Mutating a minibinder against a bacterial IS200-like transposase

Target, a bacterial transposase IS200-like domain-containing protein: MLKRYEHRPAHLLLNNASYFITGSIYLKRHLLNDQLKEQLTALLQQTFTEFSWTLEHWVVLNNHYHLMAFSHKGEDLPKIIGRVHYQSGQLIRKAYPSNLPAWWNYWDYCPRDEKDYLIHLNYLLNNPVKHGYTKNLADYPFSSFHQHIEKVGRENLRRQFSDNPKYQSLILTEDDF

Starting design, a 63-residue minibinder: MTFLERLADLKERAFREGDEDLLREALRLLVEHEREHPDPDSPELIAAEQIVHEMVQFFERLR

The binder's second and third helices face a site made mostly of loops. The target offers nonpolar and aromatic surfaces (Y26, L27, Y96, L100, W104, F177) alongside polar and charged residues (K28, R29, H30, D176). Every structure and outcome here is computed, not measured. Each step mutates the baseline, the best design so far, and its mutations are discarded unless it becomes the new baseline.

What do L27Q, V31S and E34Y do together? Binder L27 rests against target L27, W104 and F177, V31 against target K28 and F177, and E34 against target R29 and H30. Predicted affinity falls sharply, and no reliable pose emerges. Polar glutamine may suit the leucine's greasy patch poorly, though no mutation is isolated.

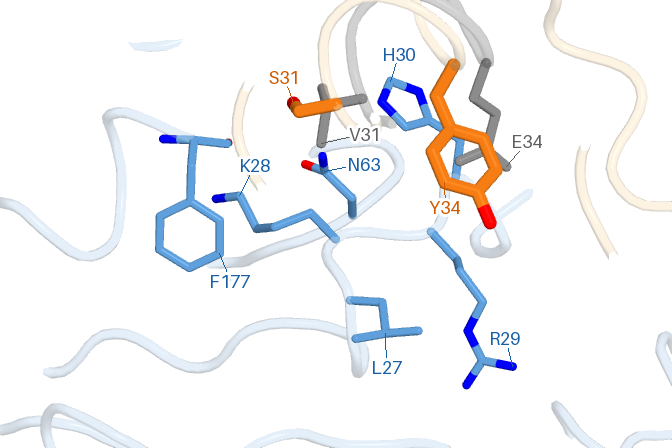
E34Y and V31S near target K28, R29 and H30, with old side chains gray, new ones orange and target residues blue. Each close-up shows one of several predicted models, with close polar atoms joined by dashes; the text goes by what most predictions agree on, which may be fewer bonds.

What about L27W with E34S? The leucine sits in that nonpolar patch, and the glutamate hydrogen-bonds to the backbone of target H30. The variant ranks far lower and cannot be placed confidently. Tryptophan is hydrophobic but perhaps too bulky here.

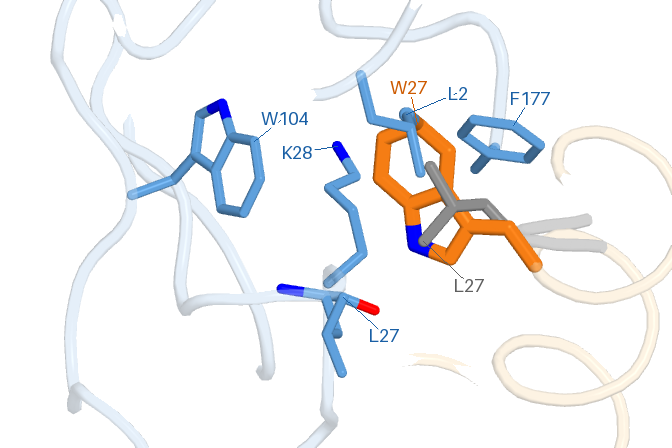
L27W beside target L27, W104 and F177.

How do R24Q and L30M fare? Binder R24 touches target M1, hydrogen-bonds to the T173 backbone and forms a salt bridge with D176, while binder L30 grazes target L27. The pair is predicted to impair binding. The glutamine only brushes target F177 and the methionine has no lasting partner, so lost contact at either position may contribute.

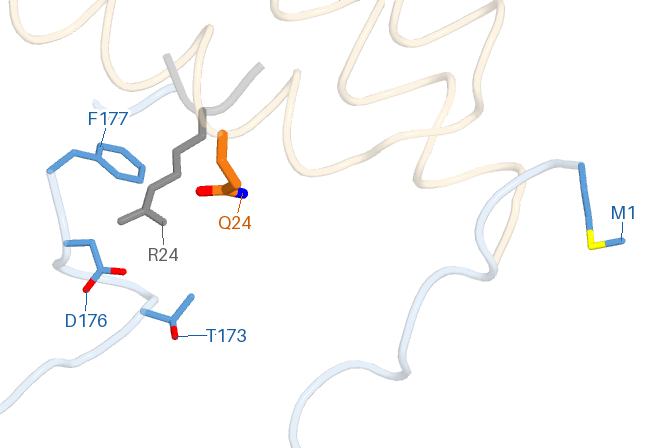
R24Q with target M1, T173, D176 and F177.

What follows from E49F and H53Y? In the third helix, E49 lies against target R29, while H53 hydrogen-bonds to target Y26 and touches L100. The variant is predicted to bind far more weakly, with no dependable pose. The larger rings may crowd a surface better served by the original polar groups.

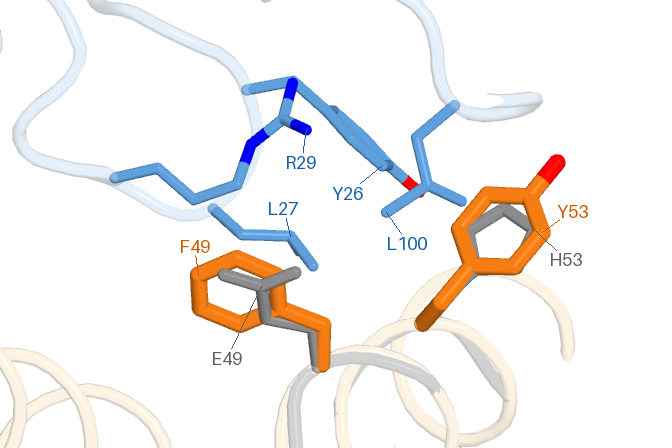
E49F and H53Y, overlaid on the baseline's pose, near target Y26, R29 and L100.

Does E60V matter? Binder E60, late in the third helix, has no stable target contact. The rank is essentially unchanged. Valine finds no partner either, and binder R24 loses its salt bridge to target D176, suggesting that this bridge contributes little.

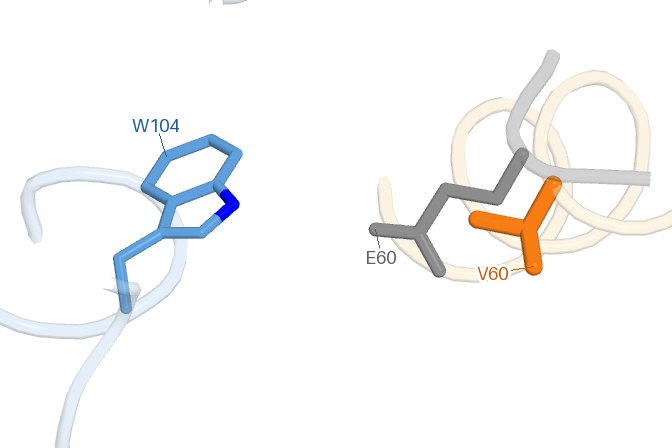
E60V with target W104.

What happens with L27R and V31M? Both original side chains lean on target F177, and the leucine also meets target L27 and W104. Predicted affinity drops steeply, leaving the pose uncertain. Burying a charge in nonpolar surroundings is a plausible cause, although the longer methionine could also interfere.

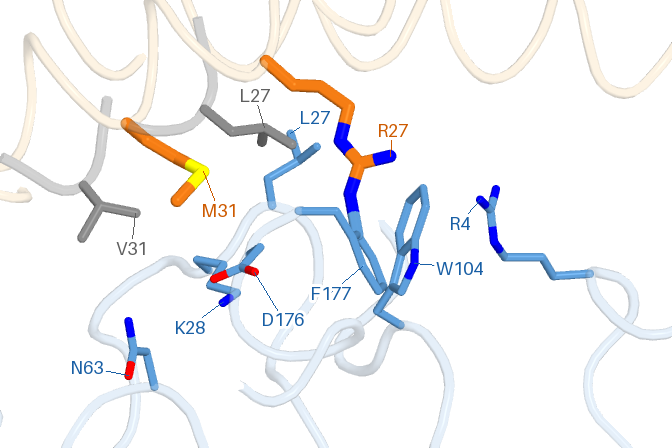
L27R and V31M among target L27, K28, W104 and F177.

And P40V with E60A? Binder P40, in the loop between the contacting helices, touches target Y96, while E60 has no steady partner. This step ranks lower. The valine still meets target Y96 and the alanine stays unengaged, so the contacts do not explain the result.

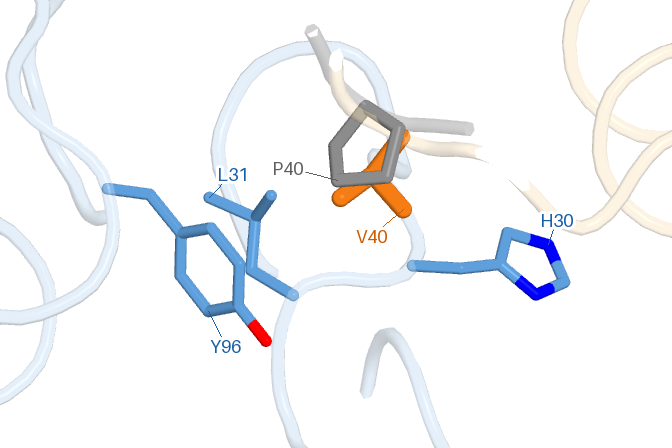
P40V near target H30, L31 and Y96.

What comes of R24D and L27P? The arginine pairs with target D176, and the leucine occupies the nonpolar patch. The mutations are predicted to impair binding severely, and no trustworthy pose remains. Proline probably disrupts the second helix, while aspartate may repel target D176.

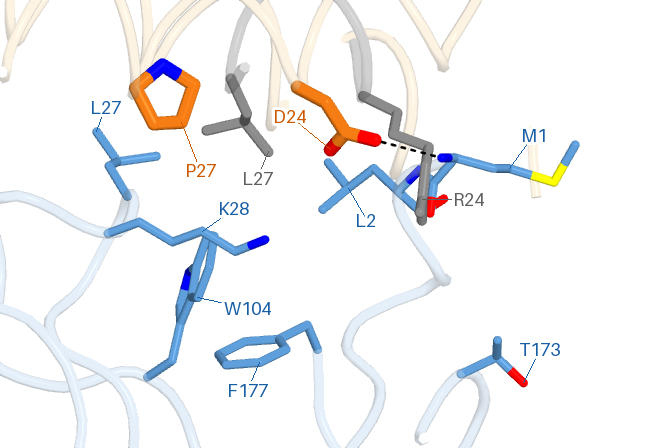
R24D and L27P with target M1, W104, T173 and F177.

How about L23M and E49L? Binder L23 makes no lasting target contact, and E49 touches target R29. Predicted affinity falls. The new leucine meets target L27 and R29, and binder R24 loses its salt bridge. Extra nonpolar contact may not compensate for removing a negative charge beside target R29.

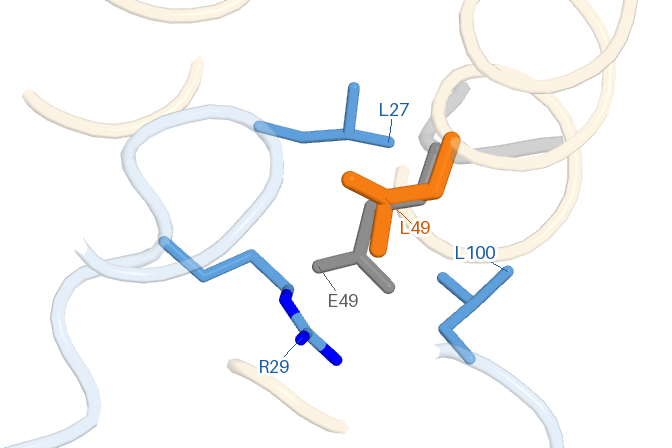
E49L beside target L27, R29 and L100.

What does E34D do alone? The glutamate lies against target R29 and H30 and bonds to the H30 backbone. Predicted affinity stays about level. The shorter aspartate loses R29 but keeps the backbone bond and adds a hydrogen bond to the H30 side chain, apparently an even trade.

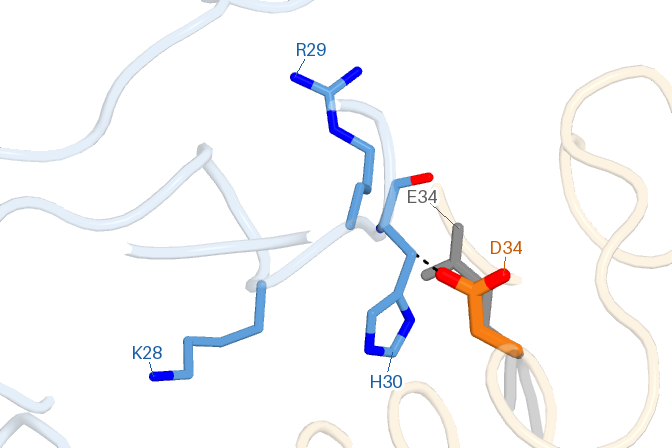
E34D with target K28, R29 and H30.

Does E20D make a difference? Binder E20, in the second helix, only grazes target L2. The variant ranks about the same. Aspartate brushes target M1 instead, which suggests a peripheral position, and binder R24 again loses its salt bridge without evident cost.

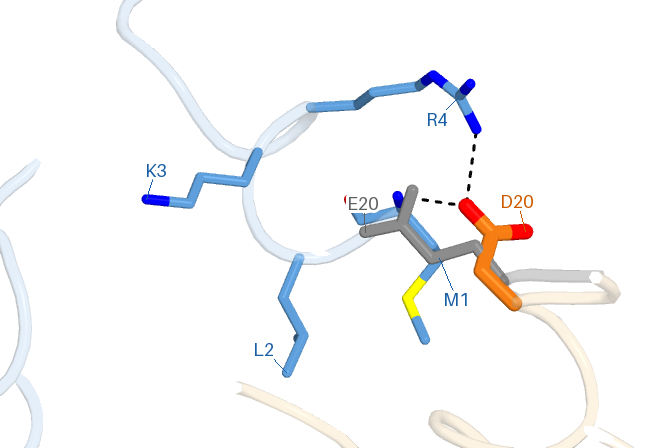
E20D near target M1 and L2.

What if V31S is paired with E34S? The valine contacts target K28 and F177, and the glutamate target R29 and H30. This design is predicted to bind more tightly and becomes the baseline. Binder S31 hydrogen-bonds to the target's K28 backbone, H30 and N63, while S34 keeps the bond to the H30 backbone. Binder R35 now meets target H30 and Y133, and binder E49 forms a salt bridge with target R29, though the R24 bridge goes. Small hydroxyl side chains probably let the helix settle against this polar loop, so V31S alone is unlikely to explain the first step's loss.

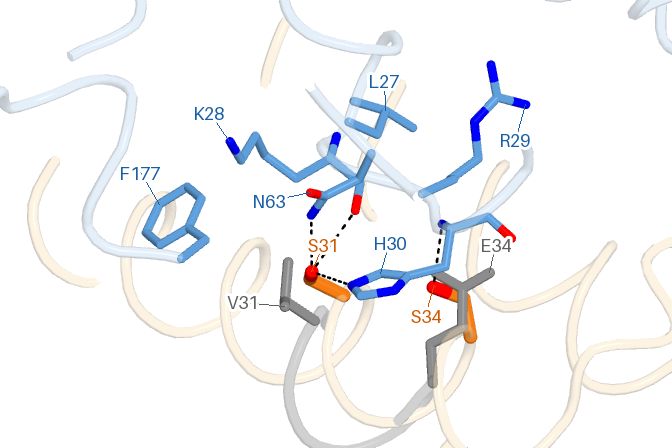
V31S and E34S beside target K28, R29, H30 and N63.

What is the effect of D41P? This binder loop aspartate only skims target P97. Predicted affinity rises, and the proline joins the baseline. It takes over from binder P40 against target Y96. Binder E49 gains packing and a hydrogen bond with that tyrosine, and binder S34 now touches target R29. Proline may stiffen the loop while offering its ring to the aromatic surface.

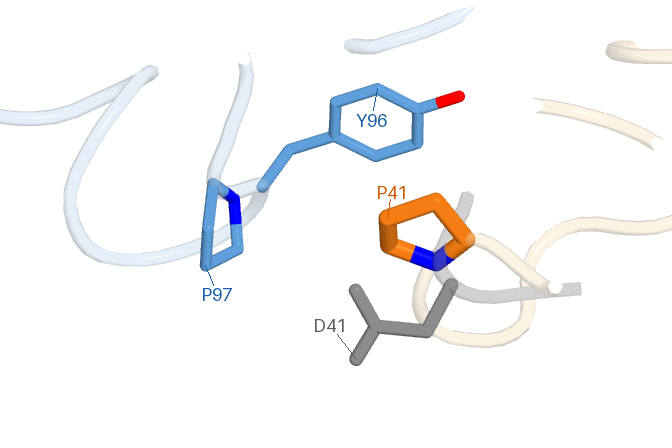
D41P with target Y96 and P97.

Where do P41M and H53R lead? The proline rests on target Y96, and the histidine engages target Y26 and L100. The variant ranks far lower and has no credible pose. A looser loop, loss of the histidine's compact hydrogen-bonding fit, or both could be responsible.

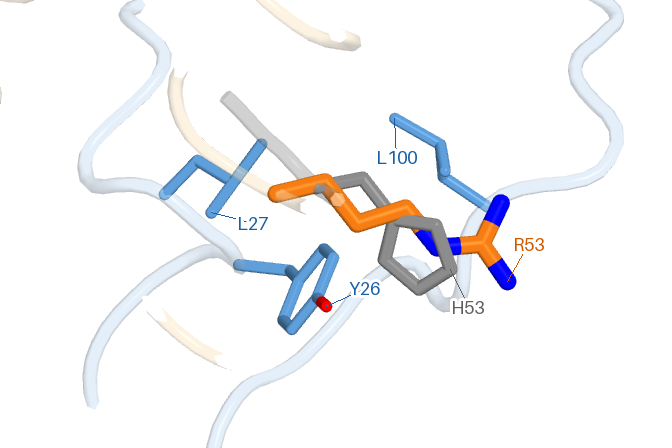
H53R near target Y26, L27 and L100.

What do L29A, D39Q and L45A bring? Binder L29 and D39 lack steady target contacts, while L45, in the third helix, lies against target Y96. The trio is predicted to improve binding and is carried forward. A29 stays unengaged, Q39 and A45 merely brush target Y96, and binder V56 gains contact with target W104. The helices may settle differently, but the local contacts give no clear explanation and no single mutation can be credited.

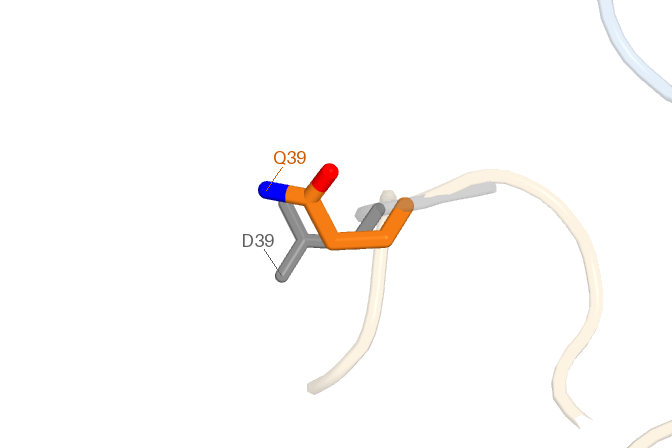
D39Q, with no target residue close enough to draw.

How do E49Q and V52A compare? The glutamate forms a salt bridge with target R29 and a hydrogen bond with Y96, and the valine touches target L27. The variant is predicted to bind more weakly. Glutamine still touches R29 but makes neither bond, alanine retains target L27, and binder P41 leaves target Y96. As with E49L, the missing charge is a likely contributor.

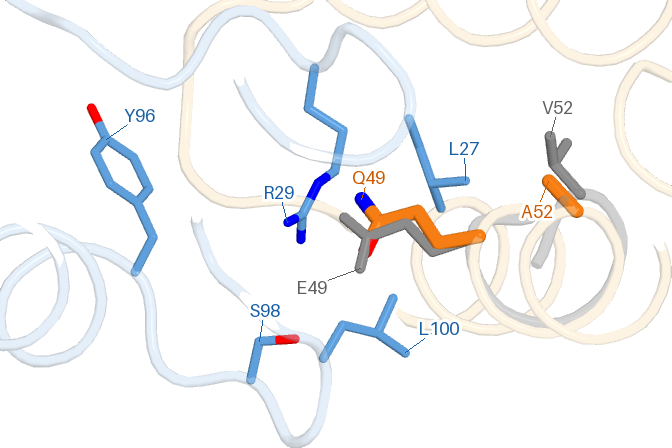
E49Q and V52A with target L27, R29 and Y96.

What about R24K and S31G? Binder R24 now only grazes target D176, whereas S31 hydrogen-bonds to target K28, H30 and N63. Predicted affinity falls. Lysine has no steady partner and glycine just skims target K28 and H30, although binder L30 gains target R29. Losing the serine's hydrogen bonds probably matters most.

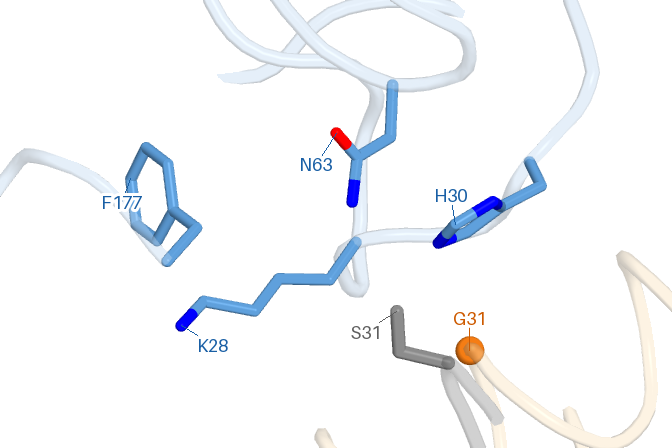
S31G beside target K28, H30, N63 and F177.

What results from L30Q, R35K and V52A? Binder L30 and V52 both rest against target L27, and R35 against target H30. The variant ranks far lower, with its placement unresolved. Thinning the nonpolar cover on target L27 from both helices may be the cause, though the lysine could contribute.

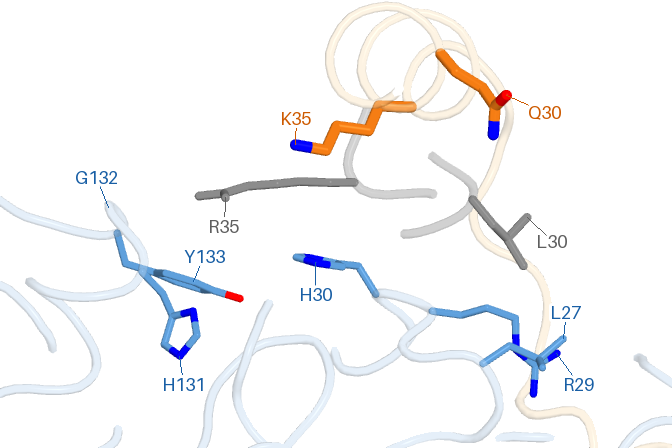
L30Q and R35K, overlaid on the baseline's pose, near target L27, H30 and Y133.

The best design carries L29A, V31S, E34S, D39Q, D41P and L45A. It ranks far higher than the start, and its interface is predicted with confidence.

Final sequence: MTFLERLADLKERAFREGDEDLLREALRALSEHSREHPQPPSPEAIAAEQIVHEMVQFFERLR

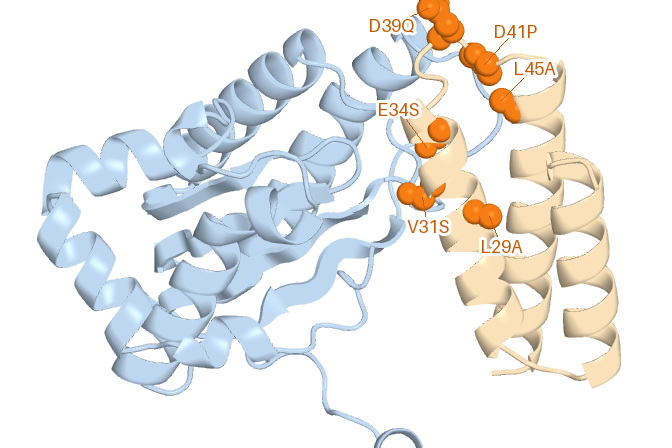
The final complex, with the target pale blue, the binder pale orange and side chains that differ from the start as orange spheres.

What does this target want from a binder? The predictions favor moderately sized nonpolar side chains on its hydrophobic patch: binder L27 against target L27, W104 and F177, supported by binder L30, V52 and V56, with R28 also leaning on target F177. Facing the target's K28 to H30 loop, they favor small hydrogen-bonding residues, serines at binder positions 31 and 34, with R35 against target H30. They also favor proline at 41 against target Y96 and P97, glutamate at 49 linking target R29 and Y96, and histidine at 53 against target Y26 and L100.

The predictions disfavor polar, charged, bulky or helix-breaking replacements at binder position 27, glycine at 31, uncharged residues at 49 and larger ones at 53, although each warning comes from combined mutations. Binder positions 20 and 60 and the salt bridge to target D176 appear to matter little.